Side-chain changes in a minibinder against a bacterial membrane protein

The target is an integral membrane protein from the Terrabacteria group, possibly a single domain of it.

Target sequence: MSRGRMEAFSDGVLAIVITIMVLKLNAPKDLTLDAVKEVFPTFLAYILSFIYVGIYWANHHHLINMTDSVSGRLLWKNLHWIFWMSLIPMATEWMGLNPYKSLPALFYGIILFMCAVSYNIVQAEVIKI

Starting binder: DKEELKEKVKEQKKRFAKLMKIAREIVKEYKEETGGDDEEDIIALAPYLFIIVLLLTQIQFLV

This is the structural model for those sequences.
Amino acid sequence: MSRGRMEAFSDGVLAIVITIMVLKLNAPKDLTLDAVKEVFPTFLAYILSFIYVGIYWANHHHLINMTDSVSGRLLWKNLHWIFWMSLIPMATEWMGLNPYKSLPALFYGIILFMCAVSYNIVQAEVIKI
Amino acid sequence: DKEELKEKVKEQKKRFAKLMKIAREIVKEYKEETGGDDEEDIIALAPYLFIIVLLLTQIQFLV
Repeated sequence: MSRGRMEAFSDGVLAIVITIMVLKLNAPKDLTLDAVKEVFPTFLAYILSFIYVGIYWANHHHLINMTDSVSGRLLWKNLHWIFWMSLIPMATEWMGLNPYKSLPALFYGIILFMCAVSYNIVQAEVIKI
Repeated sequence: DKEELKEKVKEQKKRFAKLMKIAREIVKEYKEETGGDDEEDIIALAPYLFIIVLLLTQIQFLV
């Protein structure tokens, strides 16, 4: 698989992740302050996750441009990173539906941490090549 | 190029460690101020600080 195809696949998955998160947002049922307050935490969680995914999207572009070839090792490490990124929509929804509850926040933090760990593994493979 | 990436990765790890130290100090100060009576509040606070640390660590690569 070429570098361009791996990047295009990764970009496609990240775009789907963002789309899933947006699709899970609900508009307030009416214009009252109470209706807005019900959906606000999920909206804030979405914004946080969008920024995080966007940072990785930009950083991944630079990282992949440093290599001309895609080994099987790089491909599998990149796929591992995408796995953790793909869990962000579920984690975002759970945290947003349960604001100020520690378990959803901890799970979200673990998912983001594993995204960072897996991305560092991809970085290390690019450095070696 | 790759030497620049190596330096950025080293800086990222240092930044993560520094931010984690600050987060632990914030939790410690909260425990001392409350006398440790608010275990539930501490358990709730720590995940959000961890999330903030992770976000700030990744912003480094945008610059």

All structures and outcomes below are computed predictions, and none has been confirmed by experiment.

Step 1. Pro47→Ala + Leu62→Ile is likely, relative to the starting binder, to benefit binding. Ala47, in the binder's second helix, keeps proline's contacts with target Ala105 and Leu106, and may suit a helical backbone better. Near the C-terminus, Ile62 rests against target Ile55, which leucine only grazed. Binder Glu40 and Ile43 also engage target Ser102. Neither change can be credited alone, and both are carried forward.

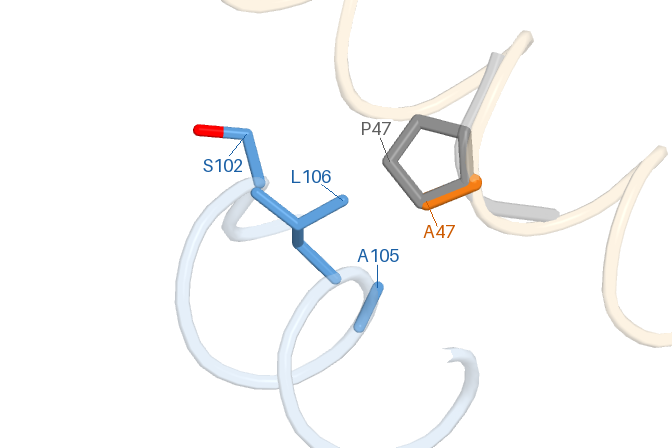
Pro47→Ala beside target Ser102, Ala105 and Leu106, with the old side chain gray, the new one orange and target residues blue. Throughout, dashed lines are the polar contacts of just the one model drawn; the discussion ignores those that don't recur across predictions.

Step 2. Relative to the running best, Gln12→Leu is predicted to bind far worse. Gln12, in the first helix, lies at the fringe of target Asn120 and Gln123, and with leucine the binder cannot be placed reliably. These polar neighbours may disfavour a hydrocarbon side chain, though so faint a contact hardly explains the size of the loss.

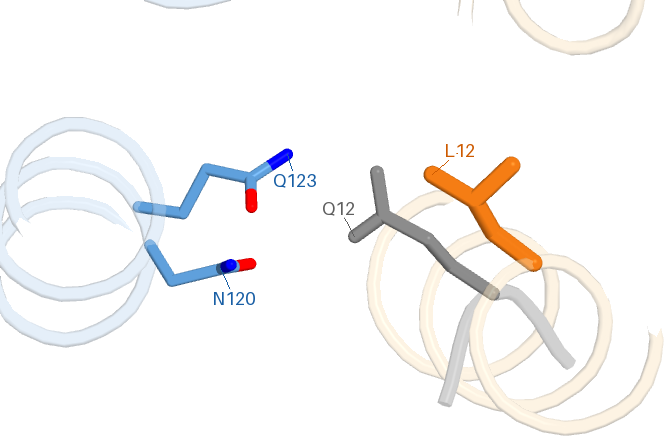
Gln12→Leu with target Asn120 and Gln123.

Step 3. The Lys2→Tyr variant is expected to bind the target worse. Near the binder's N-terminus, Lys2 hydrogen-bonds to the backbone of target Val126 and Ile129. Tyrosine keeps only the Ile129 bond and lies against target Met66 and Ile127, a trade that apparently does not pay.

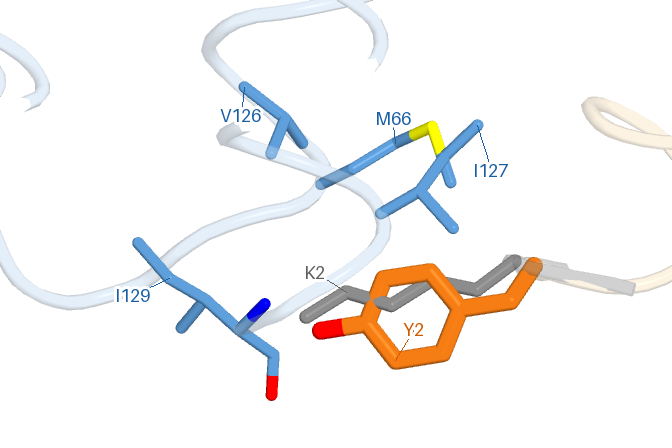
Lys2→Tyr with target Met66, Val126, Ile127 and Ile129.

Step 4. In this model, Asp37→Lys leaves the binder no better or worse at binding. Neither side chain at this loop position makes lasting contact with the target, which probably explains why reversing the charge matters so little. Asp37 stays.

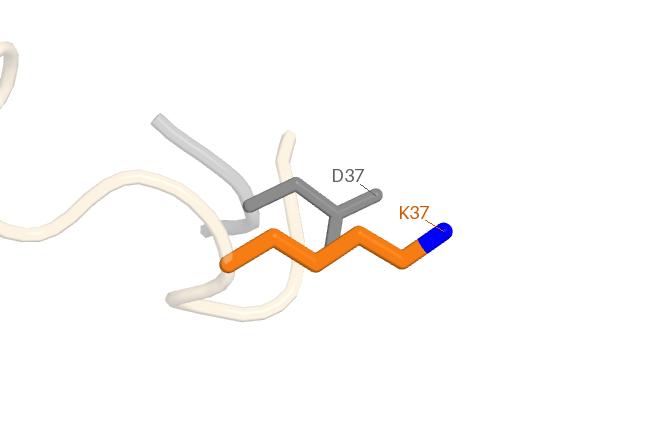
Asp37→Lys, with no target residue near enough to draw.

Step 5. Ala47→Leu is a predicted regression from the running best. Leucine retains target Ala105 and Leu106 and adds Ser102, while binder Ala44 loses its contact with that serine. Although binder Leu5 and Tyr48 gain contacts, the extra bulk may crowd a closely fitting site.

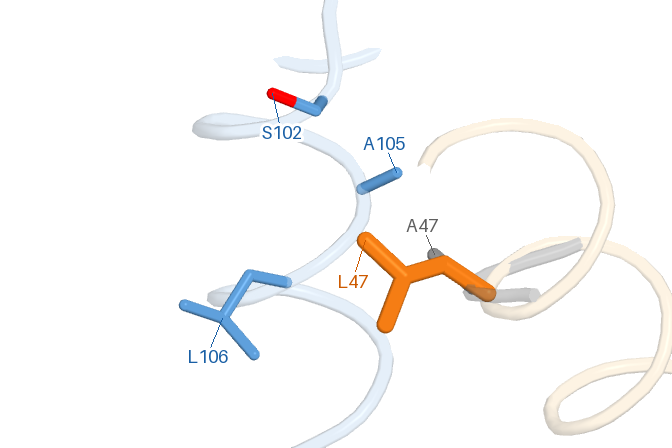
Ala47→Leu with target Ser102, Ala105 and Leu106.

Step 6. Judged against the running best, the Arg24→Lys variant's predicted hold is neither firmer nor looser. This first-helix position keeps its positive charge and stays clear of the target with either residue. Arg24 is retained.

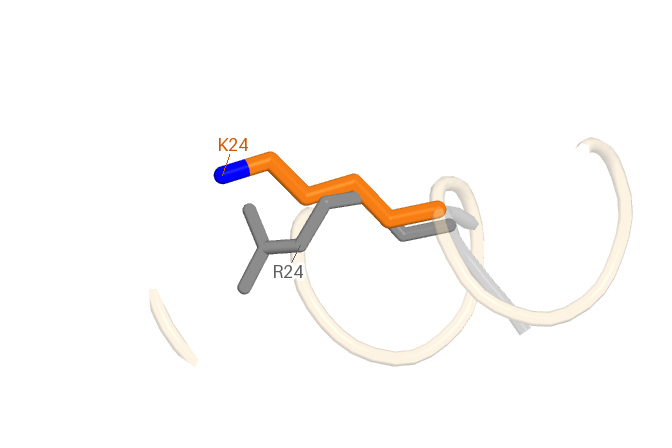
Arg24→Lys, with no target residue within drawing range.

Step 7. Ala44→Leu is likely to benefit binding. In the second helix, alanine reaches only target Ser102, whereas leucine also meets the loop residue Tyr100, plausibly burying more nonpolar surface. The hydrogen bond from binder Tyr48 shifts from the backbone of target Tyr100 to that of Pro99. Leu44 joins the running best.

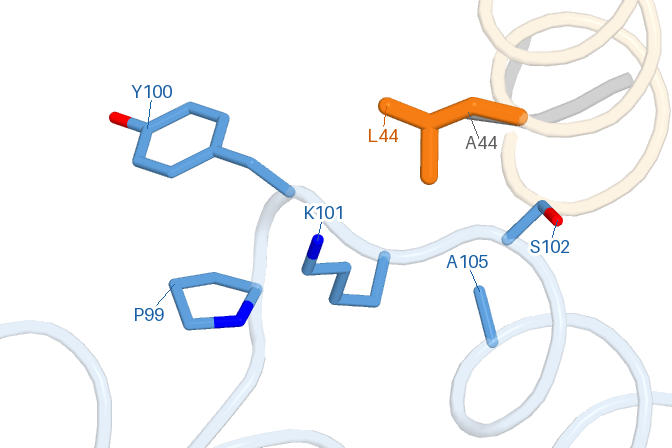
Ala44→Leu with target Pro99, Tyr100, Lys101, Ser102 and Ala105.

Step 8. Relative to the running best, Tyr48→Phe + Phe50→Tyr probably binds far worse, and the modelled complex becomes uncertain. The first change removes the hydroxyl with which Tyr48, lying against target Met95 and Ala105, presumably bonds to the Pro99 backbone. The second adds a hydroxyl where Phe50 meets a nonpolar patch at target Gly109 and Phe113. Either or both could be responsible.

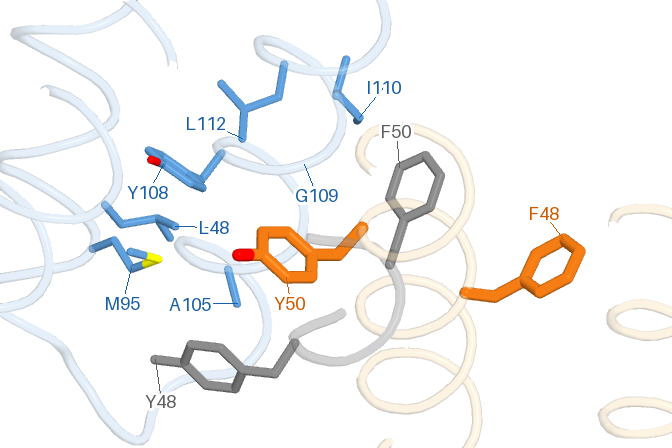
Tyr48→Phe + Phe50→Tyr with target Leu48, Met95, Ala105, Tyr108, Gly109, Ile110 and Leu112.

Step 9. The Gln12→Lys variant is expected to bind about the same. Lysine forms a hydrogen bond to target Gln123, which glutamine only brushed. At target Asn59, a bond from the binder's Val63 backbone replaces a contact from its Phe61. Position 12 seems to tolerate another polar residue without profiting from it, and Gln12 stays.

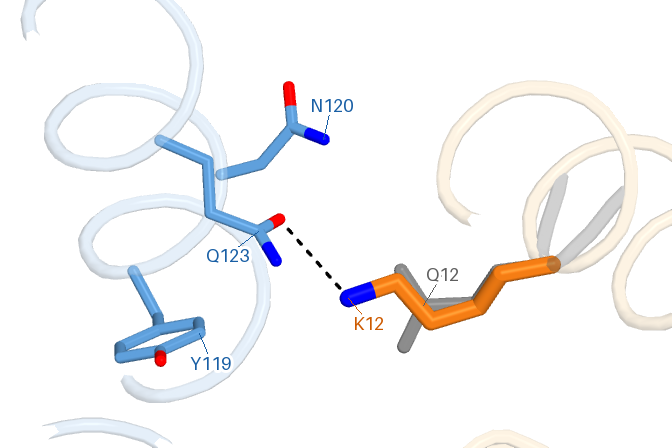
Gln12→Lys with target Tyr119, Asn120 and Gln123.

Step 10. In this model, Leu44→Val leaves the binder worse at binding. The shorter side chain touches target Lys101 and Ser102 but no longer Tyr100. Among other shifts, binder Glu40 loses a hydrogen bond to Ser102. Leucine's reach therefore seems to matter.

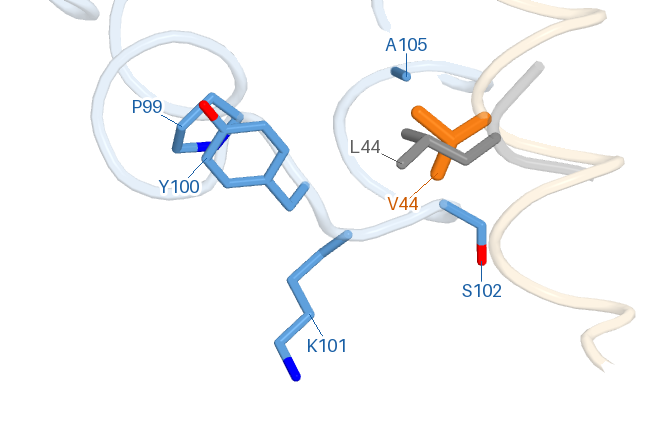
Leu44→Val with target Pro99, Tyr100, Lys101, Ser102 and Ala105.

Step 11. Leu44→Phe is a large predicted regression. The ring keeps target Tyr100 and Ser102 and extends to Ala105, but binder Tyr48 loses both Ala105 and its bond to Pro99, and binder Ala47 loses Leu106. The rigid ring appears to gain its contact at its neighbours' expense.

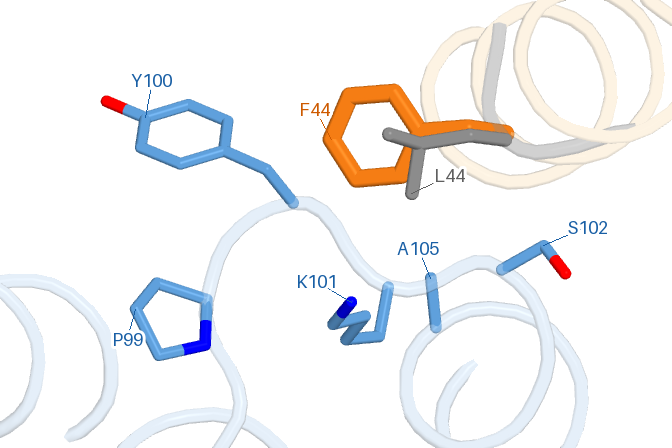
Leu44→Phe with target Pro99, Tyr100, Lys101, Ser102 and Ala105.

Step 12. Against the running best, the Gln12→Arg + Leu44→Tyr variant's predicted hold is looser. Arg12 hydrogen-bonds to target Asn120 and Gln123, and Tyr44 keeps leucine's partners while bonding to the Pro99 backbone. However, binder Gln58 and Phe61 lose contact with target Ile55 and Asn59, respectively. The new bonds bring no net gain, and the two changes cannot be separated.

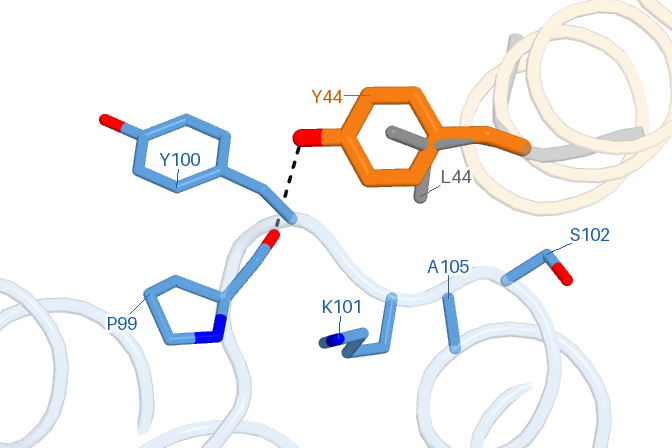
Leu44→Tyr with target Pro99, Tyr100, Lys101, Ser102 and Ala105.

Step 13. Leu44→Pro is likely to be severely detrimental to binding. Where leucine rested against target Tyr100 and Ser102, proline yields no dependable model of the complex. It lacks both leucine's reach and a backbone amide hydrogen, so it may distort the helix as well.

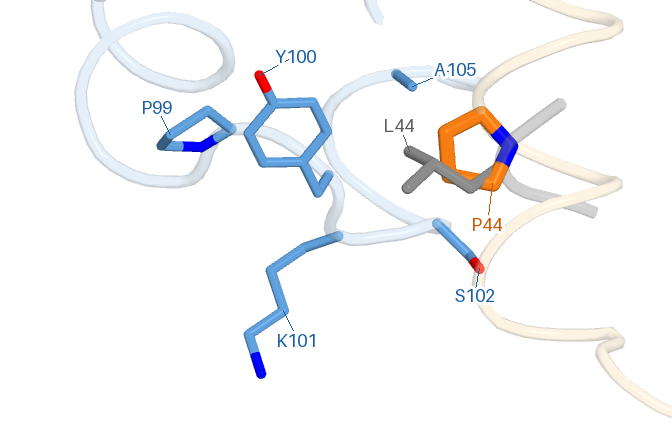
Leu44→Pro with target Pro99, Tyr100, Lys101, Ser102 and Ala105.

Step 14. Relative to the running best, Asp1→Gly is predicted to bind better. The change removes a negative side chain from the binder's N-terminus, but both residues merely skim target Met66, so the contacts do not explain the gain. Gly1 is carried forward.

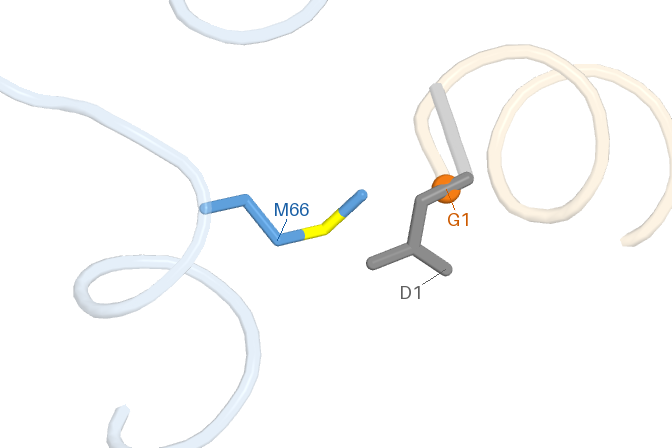
Asp1→Gly with target Met66.

Step 15. The Asp41→Ala variant is expected to bind about the same. Although it belongs to the second helix, position 41 has no persistent target partner before or after. A new contact between binder Gln58 and target Tyr52 makes no evident difference, and Asp41 remains.

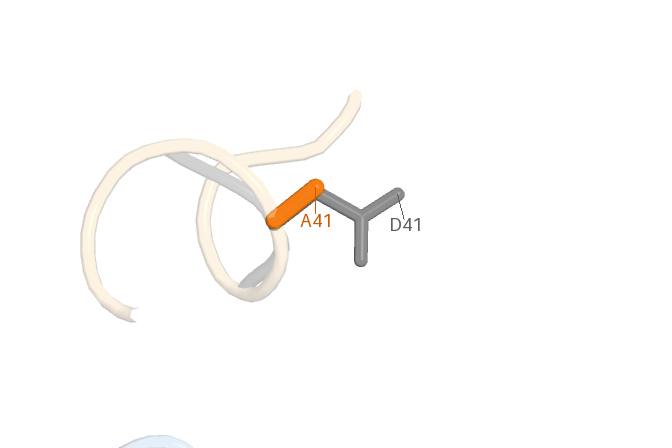
Asp41→Ala, with no target residue close enough to show.

Step 16. In this model, Phe16→Ala leaves the binder worse at binding. The first-helix ring has only a slight contact with target Phe113, and alanine has none that lasts. Binder Ile51 gains target Gly109, while binder Gln58 loses Ile55. The ring may also brace the binder's helices, though the contacts do not establish this.

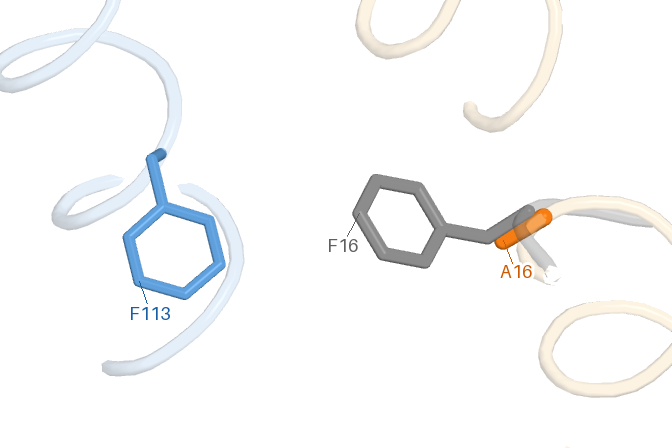
Phe16→Ala with target Phe113.

Step 17. Glu40→Leu is a predicted regression from the running best. Early in the second helix, glutamate hydrogen-bonds to both the backbone and the side chain of target Ser102. Leucine's side chain can form neither bond and scarcely reaches the serine, which probably accounts for the loss. Binder Gln58 also loses its bond to target Tyr56.

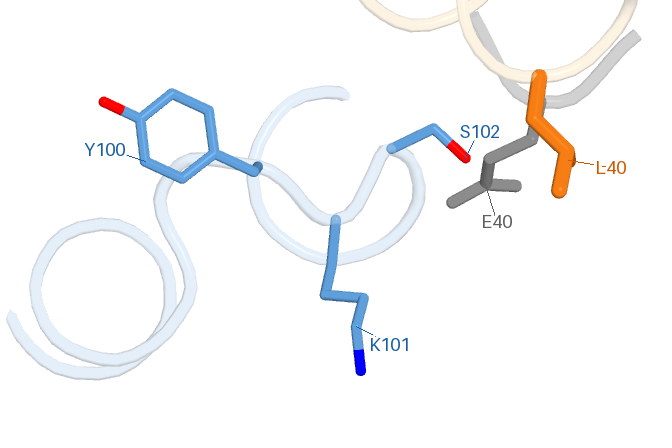
Glu40→Leu with target Tyr100, Lys101 and Ser102.

The best design overall is that of step 14, carrying Asp1→Gly + Ala44→Leu + Pro47→Ala + Leu62→Ile. It is predicted to bind far better than the starting binder, and its interface is modelled with confidence.

Final binder: GKEELKEKVKEQKKRFAKLMKIAREIVKEYKEETGGDDEEDIILLAAYLFIIVLLLTQIQFIV

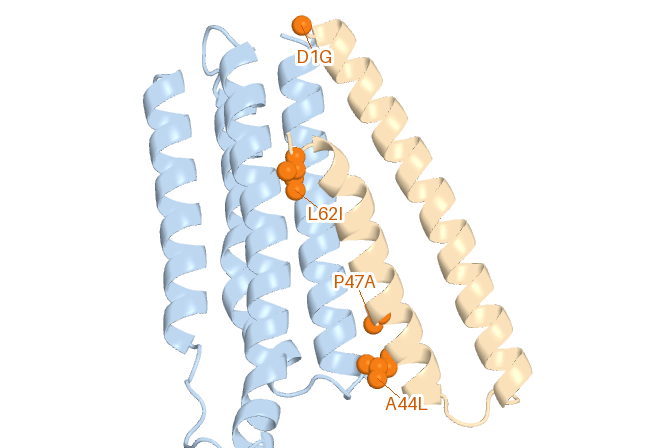
The final complex, with the target pale blue, the binder pale orange and the side chains that differ from the start as orange spheres.

The predictions favor a binder whose second helix lays mostly nonpolar side chains along the target, secured by a few hydrogen bonds. Around target residues 99 to 106, they favor glutamate at binder position 40 for Ser102, leucine at 44 for Tyr100 and a small residue at 47 against Ala105 and Leu106. Tyr48 and Phe50 are best kept, although they were changed only together.

Further along, binder Ile51, Leu54 and Leu55 cover target Tyr108, Leu112, Phe113 and Tyr52, binder Gln58 bonds to Tyr56, and binder Ile59 and Ile62 meet Ile55. None of these was varied alone. In the first helix, the predictions favor Lys2 for the target's terminal backbone, a polar residue at 12 and phenylalanine at 16, preceded by glycine at 1 for reasons that remain unclear.

They disfavor valine, phenylalanine or proline at 44, leucine at 12, 40 or 47, and tyrosine at 2, while the changes tried at 24, 37 and 41 make little difference. Added contacts are not enough to improve predicted binding, particularly when they displace those of neighbouring residues.